Student: The target is an HTH hxlR-type domain-containing protein from Streptosporangiaceae, possibly just one domain of it: MGRQESSAEFSDPTPVFQPLQLPPPASNAFDVLTRRWVPQVLYLLCQRQARFSELARALPTMSRRVLMQRLRQLEDEQLIQRIVTPGPPTRITYEITDLGAGLGATLRHAEMWGERYLKARPLP

The starting design is an 87-residue minibinder: MKNKKYTEEEKAILKHLQNEFYVFADELIEMFRKGKISSEEVKALLEEMKEDVLEFFKANGLKGLDKEFKKVYNEVLKKVDEELKKN

Where do they meet?

Tutor: The target offers a nonpolar patch, F52 and M68, with V84 and I92 on nearby strands. Around it lie S53, Q69, T90 and many arginines: R51, R57, R64, R65, R72 and R82. The binder covers this site with its first two helices and the loop between them. All structures and binding effects here are predicted by computer, not measured in a laboratory.

Student: Each mutant is compared with the best design so far, the reference. What does F56→R do in the binder's second helix?

Tutor: Predicted binding is improved, and this becomes the reference. F56 has no stable target contact, while R56 sits near the target's R64, a like charge, which hardly explains a gain. The binder's M49 does newly pack against target F52 and S53, so the benefit may be indirect.

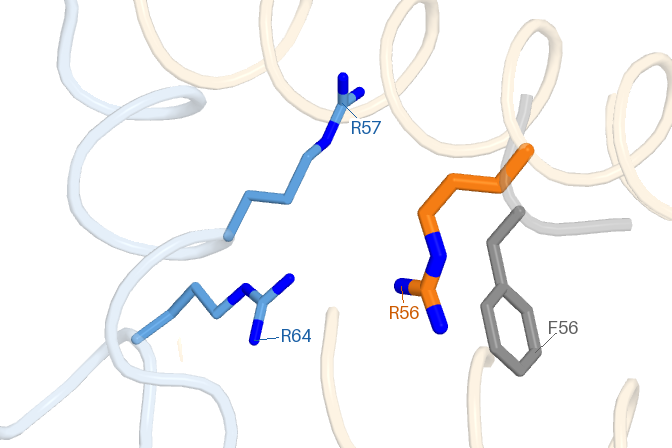
F56→R near target R57 and R64, with the old side chain gray, the new one orange and target residues blue. Dashes in these pictures mark polar contacts in a single prediction; the description keeps to bonds found in a majority of the models.

Student: And V23→G, in the first helix?

Tutor: The modelled interaction gets stronger, so G23 is carried forward too. Valine rests against the target's R65, which glycine only grazes. Binder E27 also leaves R65 and forms a salt bridge with target R72, while binder E20 gains contact with target S63 and a hydrogen bond to the R64 backbone. Removing bulk may let the helix settle differently.

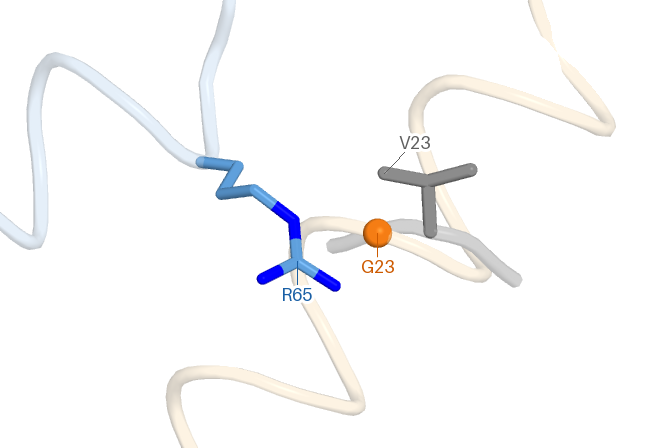
V23→G beside target R65.

Student: What about E20→Q, on the same helix?

Tutor: That mutant is less likely to bind, by the model. E20 lies against the target's S63 and holds R64 through both a salt bridge and a backbone hydrogen bond. Glutamine is similar in size but only brushes those residues, suggesting that the negative charge matters.

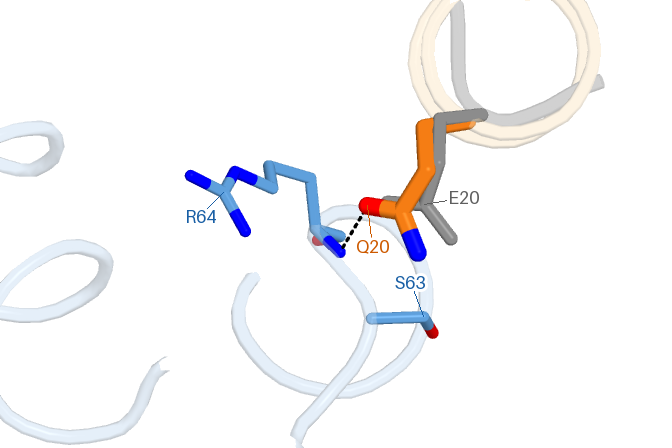
E20→Q with target S63 and R64.

Student: How does D52→E fare in the second helix?

Tutor: Predicted binding is reduced. D52 bridges two target arginines, R57 and R64. The longer glutamate keeps R64 and touches A56, but loses R57. Binder R56 gains contact with target P60, while binder E40 lets go of target T90. Aspartate's shorter reach seems to fit better.

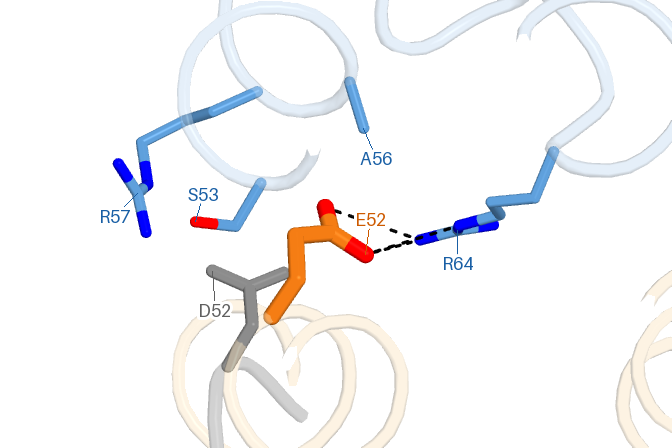
D52→E with target S53, A56, R57 and R64.

Student: And A44→R, earlier in that helix?

Tutor: The modelled interaction gets much weaker. Alanine sits against the target's T90. Arginine keeps that contact and adds a hydrogen bond to its backbone, but binder E40 stops packing there and binder E48 loses its bond to the target's F52 backbone. The large side chain probably disturbs its neighbours' fit.

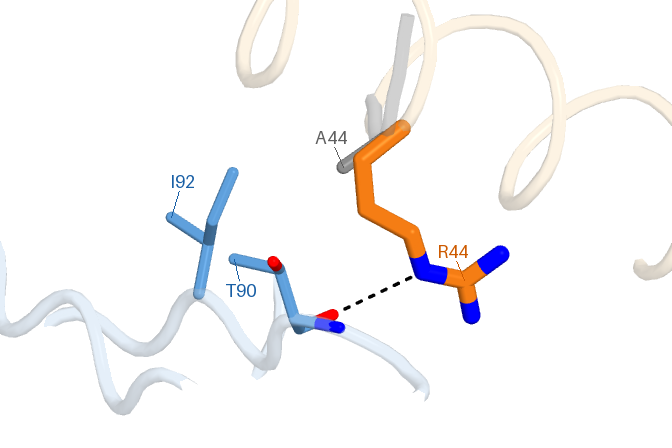
A44→R with target T90 and I92.

Student: What happens with E30→R in the first helix?

Tutor: Predicted binding is essentially unchanged, so the reference stays. Glutamate only skims the target's R72, and arginine only skims Q69. Binder E40 loses its hold on target T90 at no evident cost. Position 30 seems too peripheral for its charge to count.

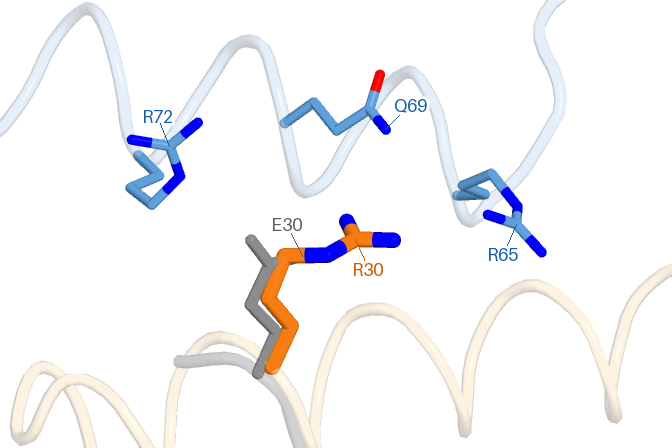
E30→R near target R65, Q69 and R72.

Student: And E48→K in the second helix?

Tutor: By the model, it is less likely to bind. E48 lies against the target's R51 and S53, hydrogen-bonding to S53 and to the backbone of F52 and S53. Lysine cannot accept those bonds. The binder adopts a different pose, with K48 against target M68, Q69 and the like-charged R65.

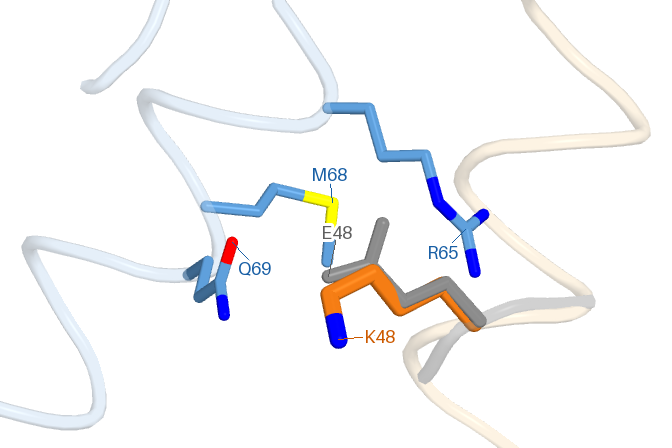
E48→K with target R65, M68 and Q69, the old binder laid onto the new pose.

Student: What does D26→N do in the first helix?

Tutor: It weakens the modelled interaction. D26 forms a salt bridge with the target's R65, whereas the similarly shaped but neutral asparagine finds no lasting contact. Binder M49 also comes away from target F52 and S53. The charge appears to be what is useful here.

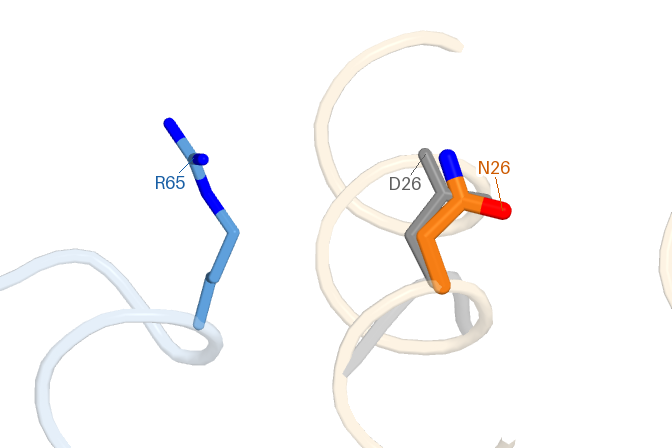
D26→N beside target R65.

Student: Back at position 20, how about E20→T?

Tutor: Predicted binding is greatly reduced. The contacts with target S63 and R64 disappear, and nothing stable replaces them. Threonine lacks both glutamate's charge and its reach, which may be why it fares worse than glutamine.

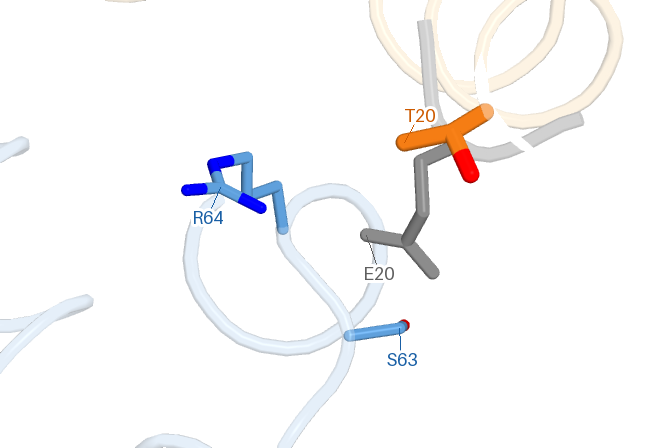
E20→T with target S63 and R64.

Student: And M31→L, late in the first helix?

Tutor: The modelled interaction stays about as strong, and the mutation is not kept. Leucine packs against the target's M68 and R72 just as methionine does. Target R72 trades its salt bridge with binder E27 for contact with binder K36. Either nonpolar side chain seems to fill the space adequately.

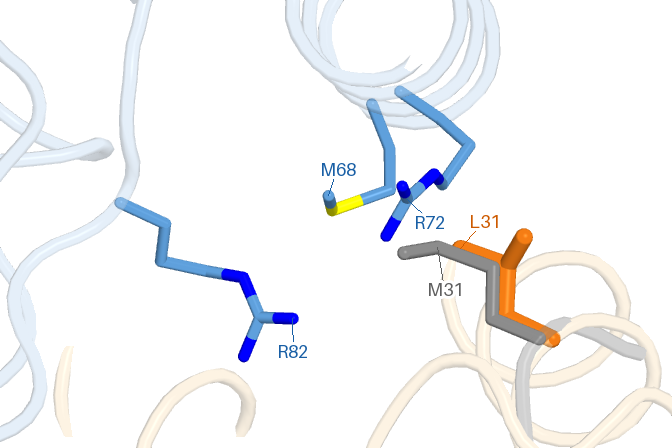
M31→L with target M68, R72 and R82.

Student: What about E48→W?

Tutor: This mutant is far less likely to bind, by the model. No reliable pose emerges, so there are no new contacts to describe. A bulky indole presumably cannot reproduce glutamate's hydrogen bonds to the target's F52 and S53.

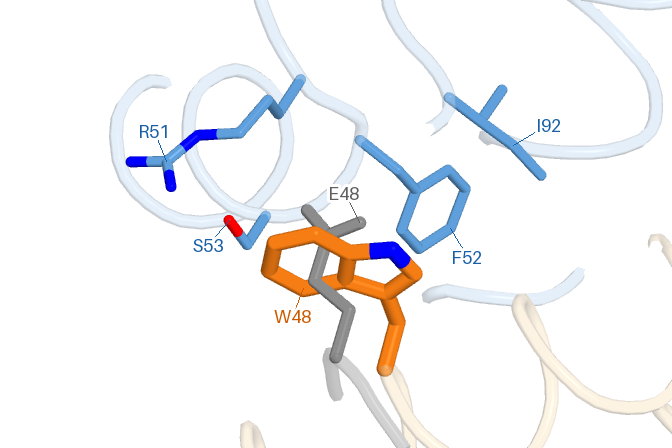
E48→W with target R51, F52, S53 and I92.

Student: And E48→H?

Tutor: Predicted binding is sharply reduced, and the binder's placement is again uncertain. Histidine is smaller than tryptophan and can accept a hydrogen bond, yet that is not enough. All three replacements point to a need for the carboxylate.

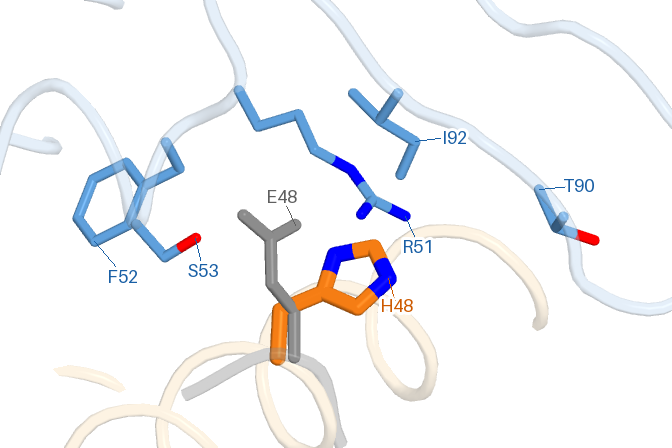
E48→H with target R51, F52, S53, T90 and I92.

Student: How does E20→R turn out?

Tutor: The modelled interaction becomes far weaker. A positive charge now sits near the target's R64 in place of the salt bridge and hydrogen bond, and binder E48 loses its bond to the target's F52 backbone. Repulsion may contribute, but neutral threonine also does badly, so losing glutamate may be the main cost.

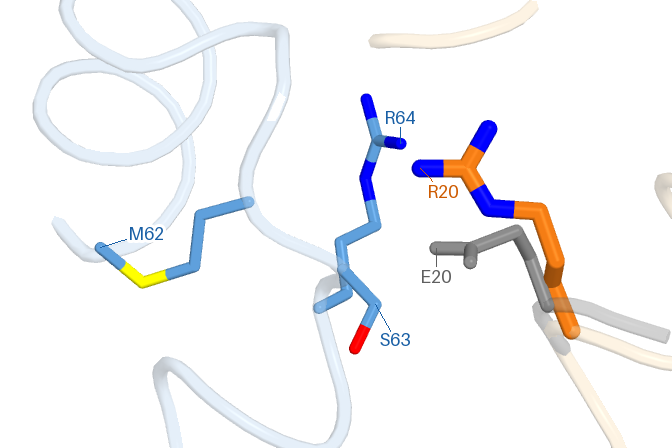
E20→R with target M62, S63 and R64.

Student: What does M31→Q give?

Tutor: It is more likely to bind, by the model, and joins R56 and G23 in the reference. Glutamine preserves the packing against target M68 and R72 and adds hydrogen bonds to R72 and the M68 backbone. Binder K36 also gains a backbone hydrogen bond with R72, though E27 loses its salt bridge there. Since leucine brings no gain, the polar amide is the likely advantage.

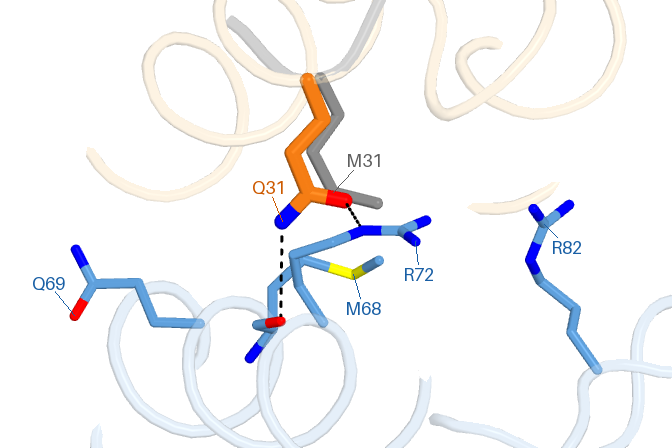
M31→Q with target M68, Q69, R72 and R82.

Student: And L46→A in the second helix?

Tutor: Predicted binding is reduced. Neither side chain has a stable contact with the target, yet binder Q31 loses its packing against target M68 and its bond to R72, and binder E55 loses a salt bridge with target R57. Leucine may support the binder's own fold, and with it the interface.

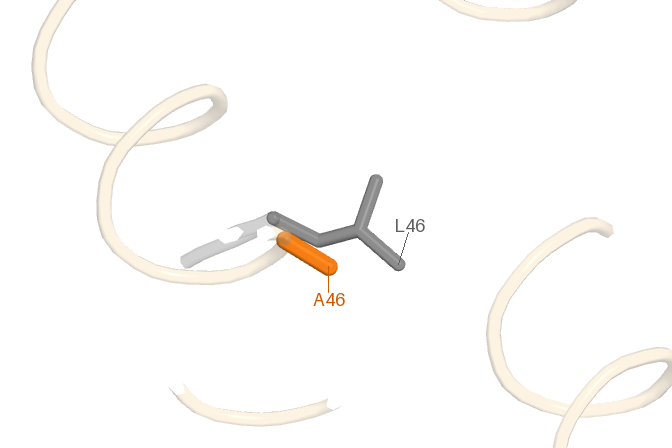
L46→A, with no target residue close enough to be drawn.

Student: What about K36→E, in the loop?

Tutor: There is no real change in predicted binding, so lysine stays. Both residues make backbone hydrogen bonds with the target's R72 and R82. Lysine pairs with target D76, while glutamate pairs with R72 but sits near the like-charged D76, and binder Q31 loses its bond to R72. The gains and losses seem to cancel.

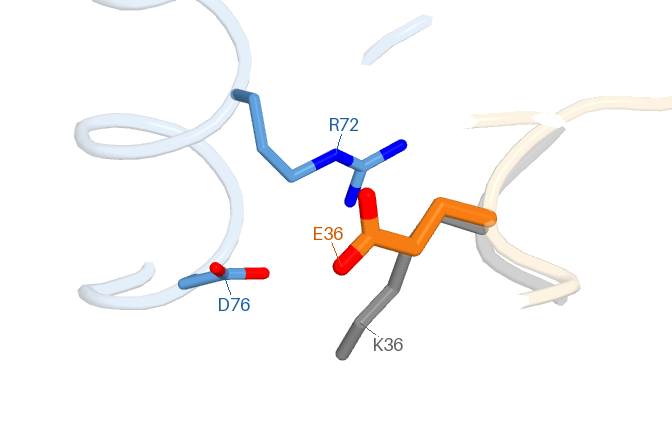
K36→E with target R72 and D76.

Student: Which design comes out best overall?

Tutor: The one carrying F56→R, V23→G and M31→Q. Its predicted binding is greatly improved over the start, and its interface is modelled with confidence: MKNKKYTEEEKAILKHLQNEFYGFADELIEQFRKGKISSEEVKALLEEMKEDVLERFKANGLKGLDKEFKKVYNEVLKKVDEELKKN

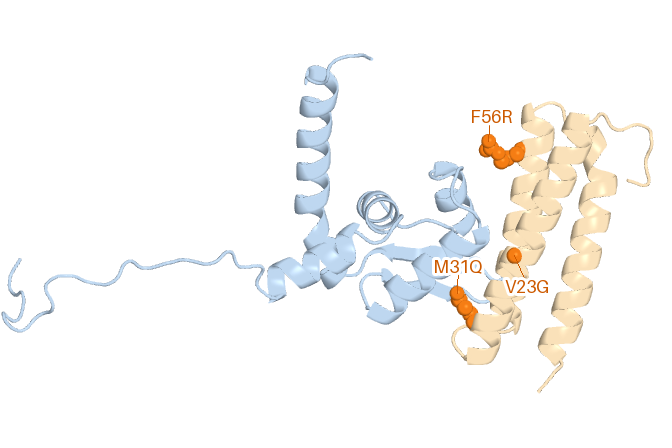
The final complex, with the target pale blue, the binder pale orange and the side chains that differ from the start as orange spheres.

Student: So what does this target want from a binder?

Tutor: The predictions favor a nonpolar centre ringed by well-placed acidic and polar groups. Binder F24, L28, L45 and M49 cover the target's F52 and M68, though no mutant tests them. Around them, the binder does best with E48 for target R51, F52 and S53, E20 for S63 and R64, the short D52 for R57, and D26 near R65. Binder E41, also untested, pairs with target R82.

At binder position 31, the predictions favor glutamine, which both packs and hydrogen-bonds against target M68 and R72. They also favor small residues at 23 and 44, leucine at 46, and arginine over phenylalanine at 56, for unclear reasons. Positions 30 and 36 tolerate a charge reversal. The changes to avoid are replacing the glutamates at 20 and 48, neutralizing D26, lengthening D52, crowding position 44 and trimming L46.